User: The target is the DUF1542 domain-containing protein from Staphylococcus aureus.

Target sequence: NQTDDQVDTTTNQAGNAIDNVEAEVVIKPKAIADIEKAVKEKQQQLDNSLDSTDNEKEVASQALAKEKEKALAAIDQAQTNSQVNQAATNGVSAIKIIQPETKVKPAAREKINQKANELRAKINQDKEATAEERQVALDKINEFVNQAMTDITNNRTNQQVDDTTSQALDSIALVTPDHIVRAA

Starting nanobody, numbered sequentially along the chain: DVQLQESGGGSVQAGGSLTLSCTASGLTFSIFLMGWYRQAPGKERELIATIFSSGSTLYKDSVQGRFIITRDNTGDNTKSTVTLQMNRLKPEDTAVYYCNTWGRGPSGNTWGQGTRVTVSS

In silico complex, binder last:
């Protein structure tokens, strides 16, 4: 019942059959799988981006869905192995170049830096304050900027970025040095 | 969820005083600062007073010396209360006053629903 010959023969036949089935895989299902893999990998890349907002990522995701549909239609309409391979290659390439816009977060950071520099200049010109009182004010500016930059990095939506920016601009604009010397 | 409840608004004659209060509840992260904004009819909302977790304060020039912001951090990690004592009120102080927090957590800021202050000539 159990012989080395039986076991060896069965193992070899199963191994060869598996290899032969893989060699006989229909080319269109493989091309479709390549497209779906590229789509999945691109969507993961979009989801992990910290430089783009959800709104910017959504535009890229819509472009991705359109390129997927286009590639799958081209594969479906292909009549030769060469046409299927070309459709898959073109589709994967078109998917790989999709990138989201990265405009909202840099613009917000620039606004905050510009406002901070405006206030730093005003603070440095404040002759009614001591050097120590000016430095305390400058430290508050730095604290607001640092918190805002951290928040913008972690913000997910355009609205969150806008809210962070407004809060930072408002807070920075309020900073003035203490004046121990009375002003009438 | 973090919730802000303002109170203390009302009508007062010029030269009078009012005290506004705001309680932040549902806190799951530290508060970087709390503040008061106001929005007069036809104008943009403006930040007028803020208080850091350290107790340090900032005031807009138009309210400096008349308004005092204080913060009560005693006892309850899930709540924080700030007050705005408004003295020597002027008709120009007429506005809806909003409490605001800047949290150190993953969300941006949080706003109350506002409390109306009317100062008559």
């Amino acid at each position: 019942n159990q012989t080395d010959d039986q076991v060896d023969t069965t193992t070899n036949q199963a191994g060869n059959a598996i290899d032969n089935v893989e060699a006989e895989v229909v080319i269109k299902p493989k091309a479709i799988a390549d497209i779906e893999k590229a789509v999945k990998e691109k969507q993961q890349q979009l989801d992990n981006s910290l430089d783009s907002t959800d709104n910017e990522k959504e535009v890229a995701s819509q472009a991705l869905a359109k390129e997927k549909e286009k590639a799958l239609a081209a594969i479906d309409q292909a009549q030769t192995n060469s046409q299927v391979n070309q459709a898959a290659t073109n589709g994967v390439s078109a998917i790989k170049i999709i990138q989201p816009e990265t405009k909202v977060k840099p613009a917000a950071r620039e606004k905050i830096n510009q406002k901070a520099n405006e206030l730093r200049a005003k603070i440095n010109q404040d002759k009614e304050a001591t050097a120590e009182e000016r430095q305390v004010a400058l430290d508050k500016i730095n604290e607001f900027v640092n918190q805002a930059m951290t928040d913008i990095t972690n913000n997910r939506t355009n609205q969150q970025v806008d809210d962070t920016t407004s809060q930072a601009l408002d807070s920075i604009a309020l900073v003035t040095p203490d004046h121990i010397v009375r002003a009438a | 969820d973090v919730q802000l409840q303002e109170s203390g608004g009302g009508s007062v004659q010029a030269g009078g005083s009012l005290t506004l209060s705001c309680t932040a509840s549902g806190l799951t992260f530290s508060i970087f600062l709390m503040g008061w904004y106001r929005q007069a009819p036809g104008k943009e909302r403006e930040l007028i007073a803020t208080i850091f977790s350290s107790g340090s304060t900032l005031y807009k020039d138009s309210v400096q010396g008349r308004f005092i912001i204080t913060r009560d951090n005693t006892g309850d990690n899930t709540k924080s209360t700030v007050t705005l004592q408004m003295n020597r009120l002027k008709p120009e102080d007429t506005a809806v006053y909003y409490c605001n927090t800047w949290g150190r957590g993953p969300s941006g800021n949080t706003w109350g629903q506002g409390t109306r202050v009317t100062v008559s000539s």

Expert: All structures and outcomes here are computed rather than measured, from predicted complexes assessed where the chains meet.

User: What happens when the binder's CDR2 takes F52->L, S56->R and L58->I?

Expert: Computed binding goes down, so the starting design remains the baseline. R56 trades a hydrogen bond to target K140 for a salt bridge with E143. L52 moves from K140 toward E143, and I58 gains K140 but loses V175. The whole pose shifts, and the cost cannot be assigned to any one mutation.

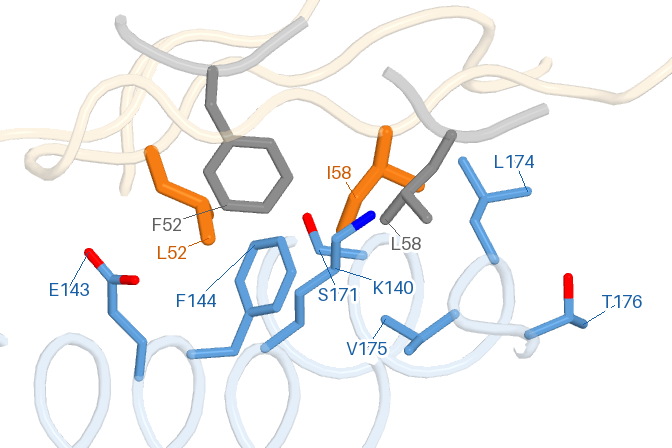
L58->I and F52->L near target K140, F144 and L174, with old side chains gray, new ones orange and target residues blue. These views use one predicted model apiece and draw its polar contacts as dashes; some don't hold up in repeat predictions, and the text doesn't count them.

User: What about N109->R in CDR3?

Expert: The calculation disfavors it. Arginine keeps asparagine's contact with target Q167 and reaches D163, but forms no salt bridge. Meanwhile, binder Y37 loses its hydrogen bond to D170, and N100 its bond to Q167, which may outweigh the added reach.

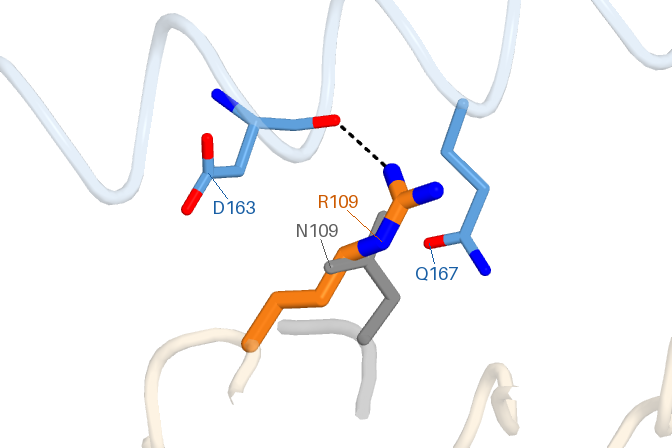
N109->R with target D163 and Q167.

User: And F32->L in CDR1?

Expert: Computed binding drops. The phenylalanine lies against target E143, F144 and Q147, whereas leucine retains only Q147. Binder L33 partly fills in, but framework residues Y37 and L47 leave D170. The broad ring probably covers this stretch of helix better.

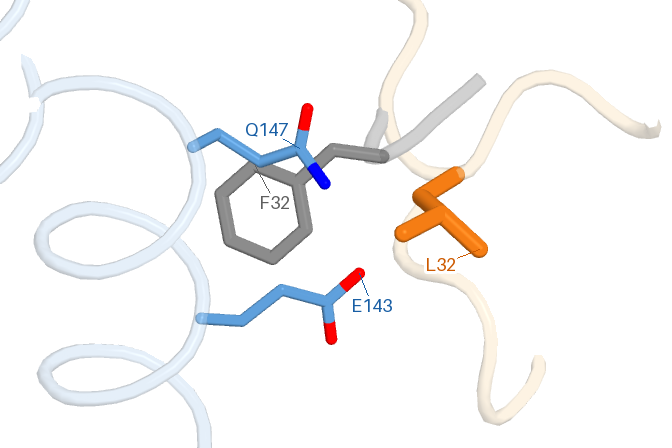
F32->L near target E143 and Q147, with the old binder overlaid on the new pose.

User: How does L58->N fare?

Expert: Computed binding goes up, and this mutant becomes the baseline. Leucine sits against the target's hydrophobic F144, L174 and V175. Asparagine keeps only L174 of these but hydrogen-bonds to K140, as the backbone of binder T57 now does too. Engaging the lysine appears to repay the lost nonpolar contact.

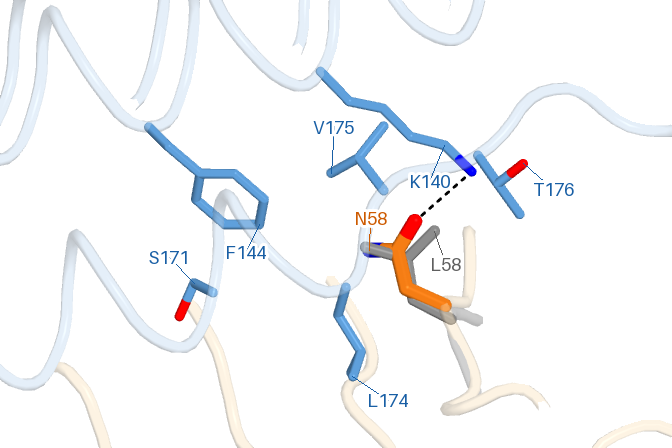
L58->N among target K140, F144, L174 and V175.

User: What does N109->R do on this baseline?

Expert: It is strongly disfavored by the calculation. N109 now hydrogen-bonds to target Q167, and with arginine there the prediction finds no reliable binding position. Disrupting that bond may contribute, but there are no new contacts to interpret.

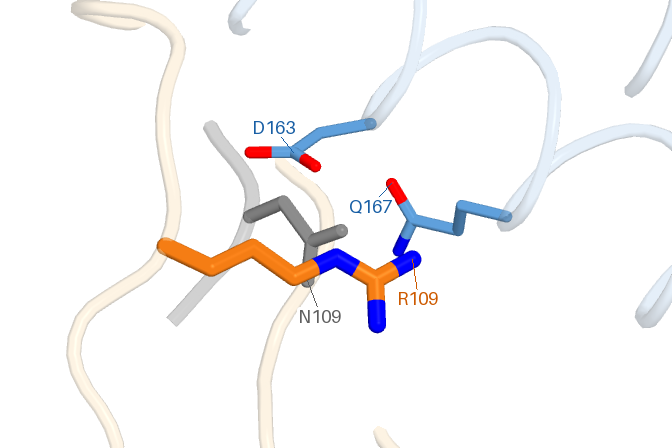
N109->R beside target D163 and Q167.

User: Suppose the mutation is N58->V.

Expert: Computed binding falls sharply. Valine restores contact with target F144 and V175, but its side chain cannot hydrogen-bond to K140. Elsewhere, binder F32 comes away from E143 and F144, and W102 loses its bond to D151. The short, branched side chain may seat the binder differently, with costs beyond CDR2.

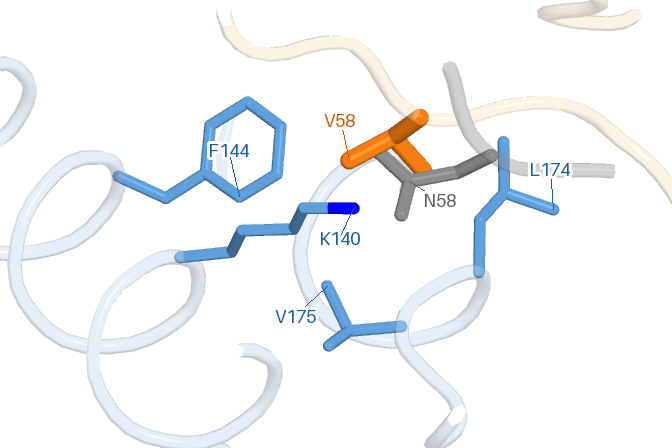
N58->V with target K140, F144, L174 and V175.

User: What about F52->L alone?

Expert: Computed binding is essentially unchanged, and the baseline keeps F52. Leucine gives up target K140 and E143 but stays against F144, while binder L47 loses S171. This suggests that hydrophobic contact with F144 is the main role of position 52, and it does not require a ring.

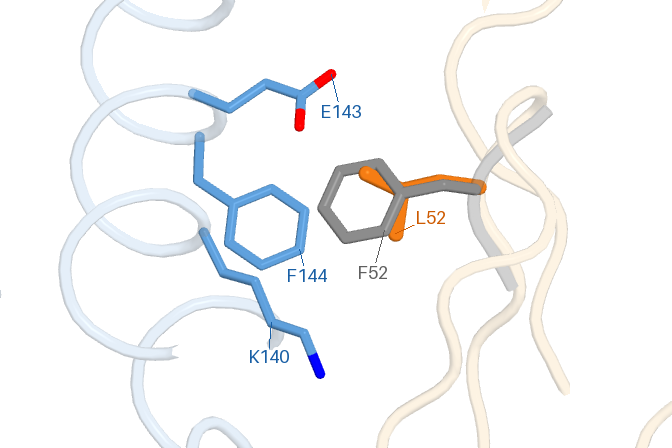
F52->L near target K140, E143 and F144.

User: How about F32->P, F52->Y and P106->I together?

Expert: The calculation strongly disfavors this mutant, and no dependable pose emerges. In the baseline, F32 and F52 both touch target E143 and F144, while P106 in CDR3 has no consistent partner. Moving prolines could reshape the loops, and tyrosine adds a hydroxyl to accommodate, but these effects cannot be separated.

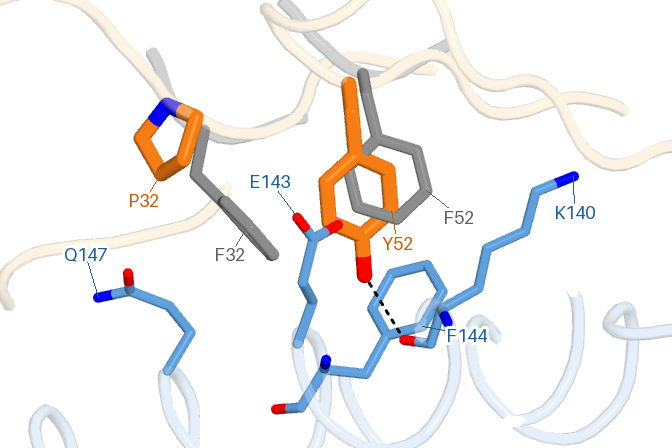
F52->Y and F32->P near target K140, E143, F144 and Q147.

User: And F32->Y, L33->I and S56->K?

Expert: Computed binding goes down a long way. Y32 retains only target Q147, I33 keeps leucine's contact with F144, and K56 turns a glancing approach to K140 into firmer contact plus a salt bridge with E143. Binder G103 gains a backbone bond to Q147, but the Y37, N100 and W102 hydrogen bonds to D170, Q167 and D151 disappear. Those losses plausibly outweigh the new charge pair.

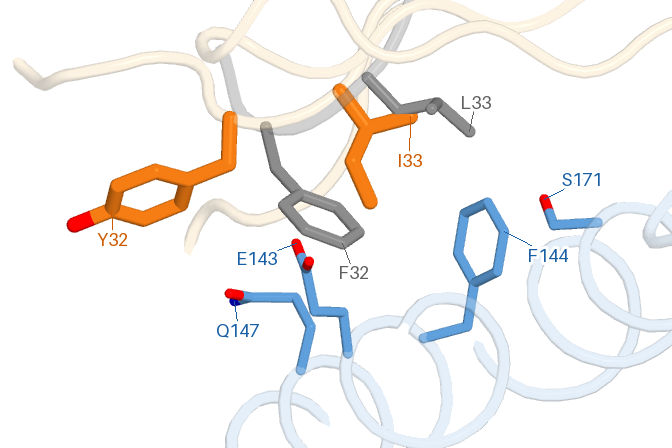
F32->Y and L33->I with target E143, F144 and Q147.

User: What comes of T28->V, S107->V and N109->R?

Expert: The combination is favored by the calculation and becomes the baseline, with N58 carried along. R109 preserves the hydrogen bond to target Q167, extends along D163 and S166, and forms a salt bridge with D170, a natural match for its positive charge. Positions 28 in CDR1 and 107 in CDR3 have no steady target contact before or after. Since N109->R alone is disfavored, one or both valines seem to help indirectly.

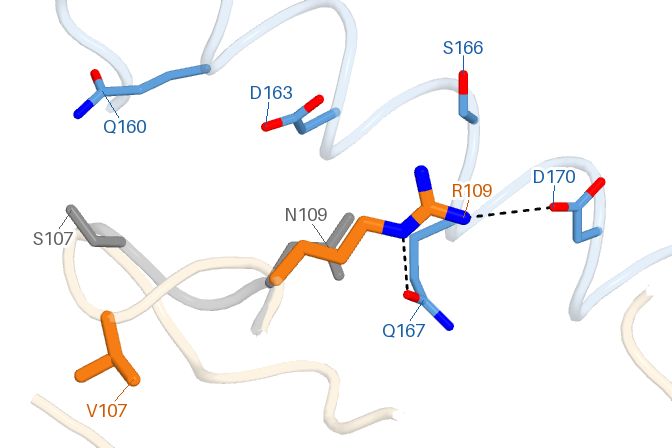
N109->R and S107->V near target D163, S166, Q167 and D170.

User: What about S56->N, Y59->E and G105->R?

Expert: Computed binding declines steeply. N56 only grazes target K140, as serine does, and E59 loses tyrosine's faint contact with L174. R105 gives up the backbone hydrogen bond that glycine makes to D151 and finds no partner. The binder's R109 also loses its salt bridge with D170. Replacing a flexible glycine may distort CDR3, though this mutant does not isolate that.

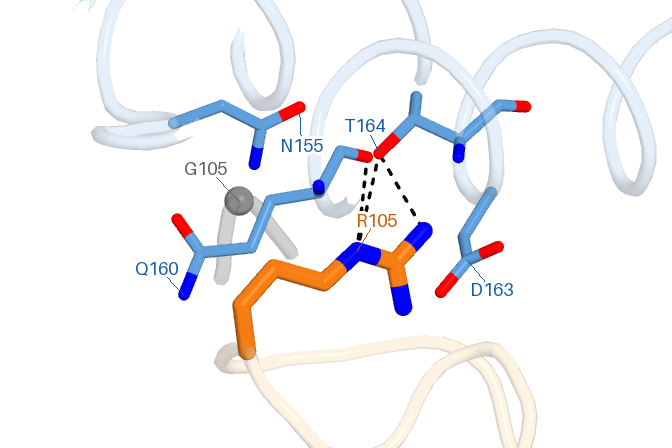
G105->R near target N155, Q160, D163 and T164, with the old binder overlaid on the new pose.

User: How do F29->S, F52->L and N58->L compare?

Expert: Computed binding holds level, so the baseline stays. Position 29 remains away from the target, and L52 again keeps only F144. L58 regains F144 and V175, while the K140 bonds from positions 57 and 58 vanish. R109 switches its salt bridge from D170 to D163. Asparagine's advantage at 58 therefore seems to depend on the surrounding sequence.

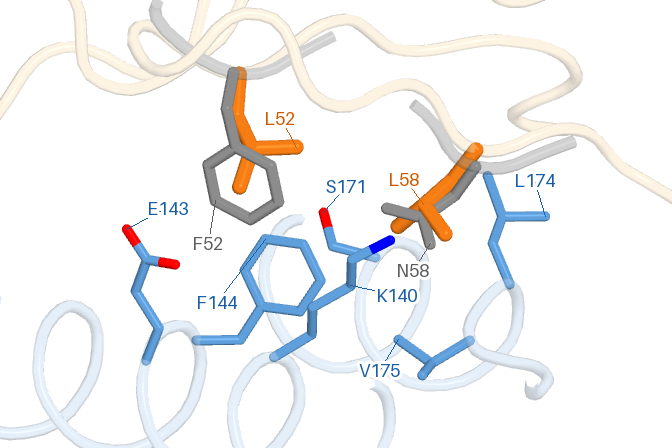
N58->L and F52->L among target K140, F144, L174 and V175.

User: And F52->S, T57->E and W102->H?

Expert: These are heavily disfavored by the calculation, which cannot place the binder with confidence. Baseline W102 spans target F144, Q147, A148, Q167 and A168 and hydrogen-bonds to D151, while F52 also covers F144 and T57's backbone bonds to K140. Shrinking both large rings probably removes much of the buried surface, but the individual costs are unknown.

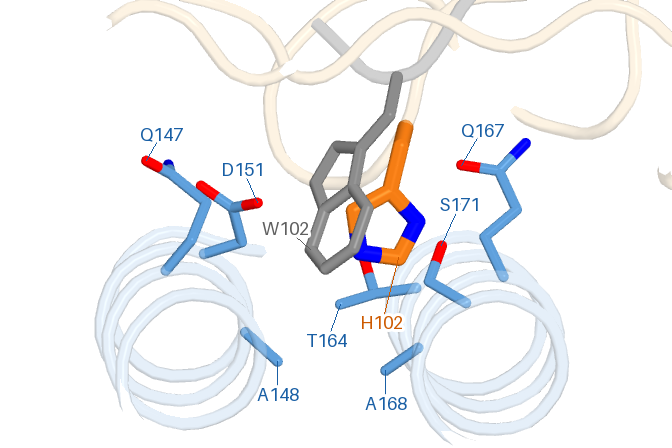
W102->H with target Q147, A148, D151, Q167 and A168.

User: What happens with L33->A, F52->L and R109->N?

Expert: Computed binding goes down markedly. A33 no longer reaches target F144, although L52 still touches it and E143. N109 merely brushes D163, surrendering arginine's Q167 bond and D170 salt bridge, and a new backbone bond from binder T101 to Q167 does not compensate. Because F52->L is tolerated earlier, the other mutations are the likelier causes.

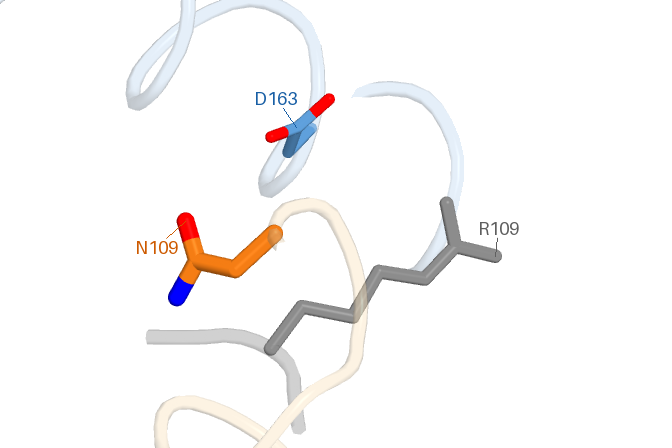
R109->N near target D163, with the old binder overlaid on the new pose.

User: What about F32->L, L33->M and S56->P?

Expert: The calculation disfavors them strongly and yields no trustworthy complex. Baseline F32 and L33 both meet target F144, while S56 hardly reaches K140. F32->L is already costly alone, and flexible methionine or a backbone-constraining proline could add to that.

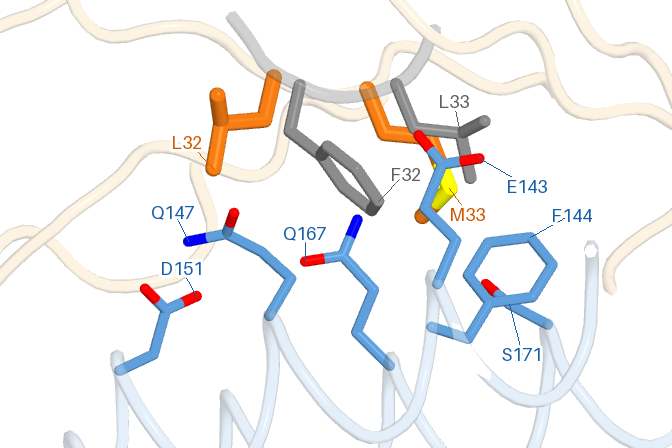
F32->L and L33->M near target E143, F144 and Q147.

User: And V107->S by itself?

Expert: Computed binding drops substantially. Neither residue has a steady target contact. Binder L47 loses S171, but S56 and the T101 backbone gain hydrogen bonds to K140 and Q167, and N58 reaches V175, so the contacts do not explain the drop. The mutant does show that V107 matters in this baseline, perhaps by shaping the loop that carries R109.

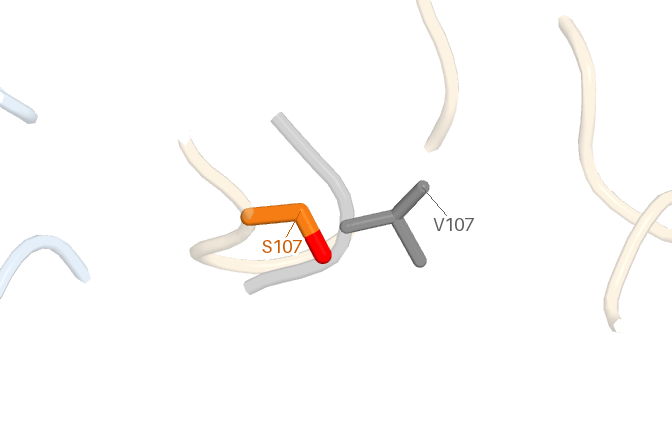
V107->S, with no target residue close enough to be drawn.

User: How does W102->F fare?

Expert: It is sharply disfavored by the calculation, with no settled pose. Phenylalanine is still aromatic, but it is smaller and lacks the ring NH that lets tryptophan bond to target D151. The site lined by F144, A148 and A168 probably needs tryptophan's size, its donor or both.

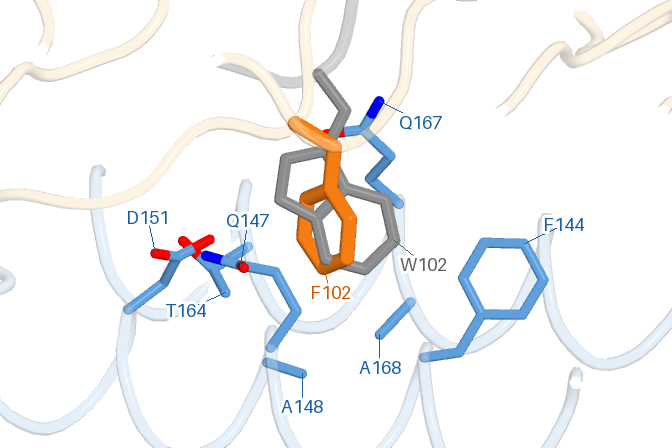
W102->F among target F144, A148, D151, Q167 and A168.

User: What about T50->Y, N100->S and G103->Y?

Expert: Computed binding stays about the same, and the baseline is retained. In CDR2, T50 only skims target L174, whereas Y50 rests against F144, S171 and L174 and hydrogen-bonds to the S171 backbone. S100 loses asparagine's bond to Q167, though the T101 backbone gains one, and Y103 stays as marginal to D151 as glycine. Gains and losses may cancel.

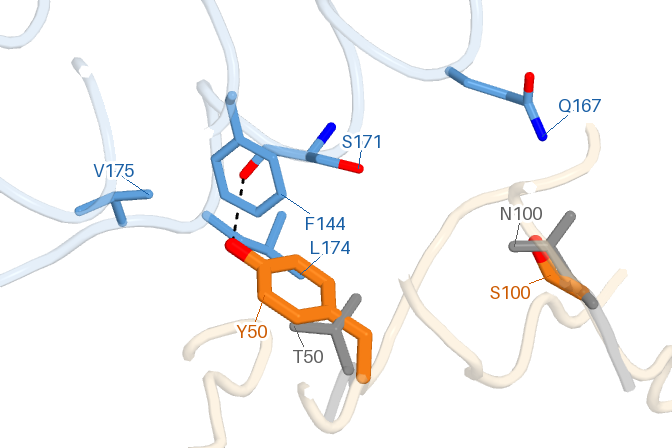
T50->Y and N100->S near target F144, Q167, S171 and L174.

User: Which design is best overall?

Expert: The one carrying T28->V, L58->N, S107->V and N109->R. Its computed binding is far above that of the starting design, and its interface is predicted with confidence.

Final sequence: DVQLQESGGGSVQAGGSLTLSCTASGLVFSIFLMGWYRQAPGKERELIATIFSSGSTNYKDSVQGRFIITRDNTGDNTKSTVTLQMNRLKPEDTAVYYCNTWGRGPVGRTWGQGTRVTVSS

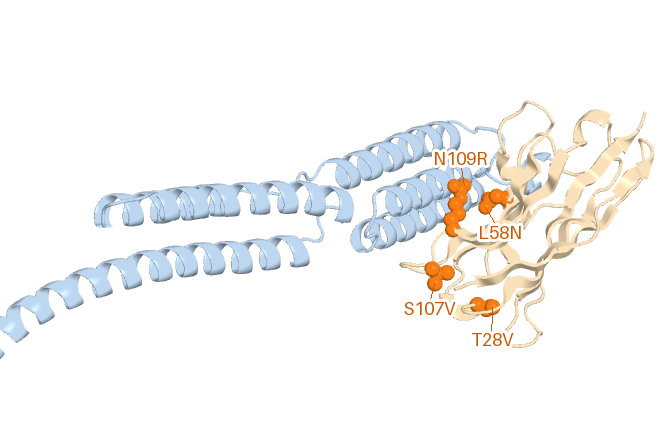
The final complex, with the target pale blue, the binder pale orange and side chains that differ from the start as orange spheres.

User: What does this target want from a binder?

Expert: The predictions favor hydrophobic cover around target F144, bordered by polar bonds. Binder position 102 calls for tryptophan, which spans the helical surface and bonds to D151. Position 32 does best with phenylalanine, supported by L33, while 52 accepts phenylalanine or leucine.

At one edge, the calculation favors N58 bonding to target K140 alongside the T57 backbone, although leucine can match it in another context. At the other, it favors R109 pairing with D170, but only when accompanied by V107. The best design also keeps framework Y37 and L47 against D170, and uses N100, R104 and the G105 backbone to bond to Q167, Q147 and D151.

The predictions argue against shrinking W102 or F32, placing valine at 58, and adding a charged residue at the expense of existing hydrogen bonds. They also caution against treating a loop residue as expendable just because it does not touch the target.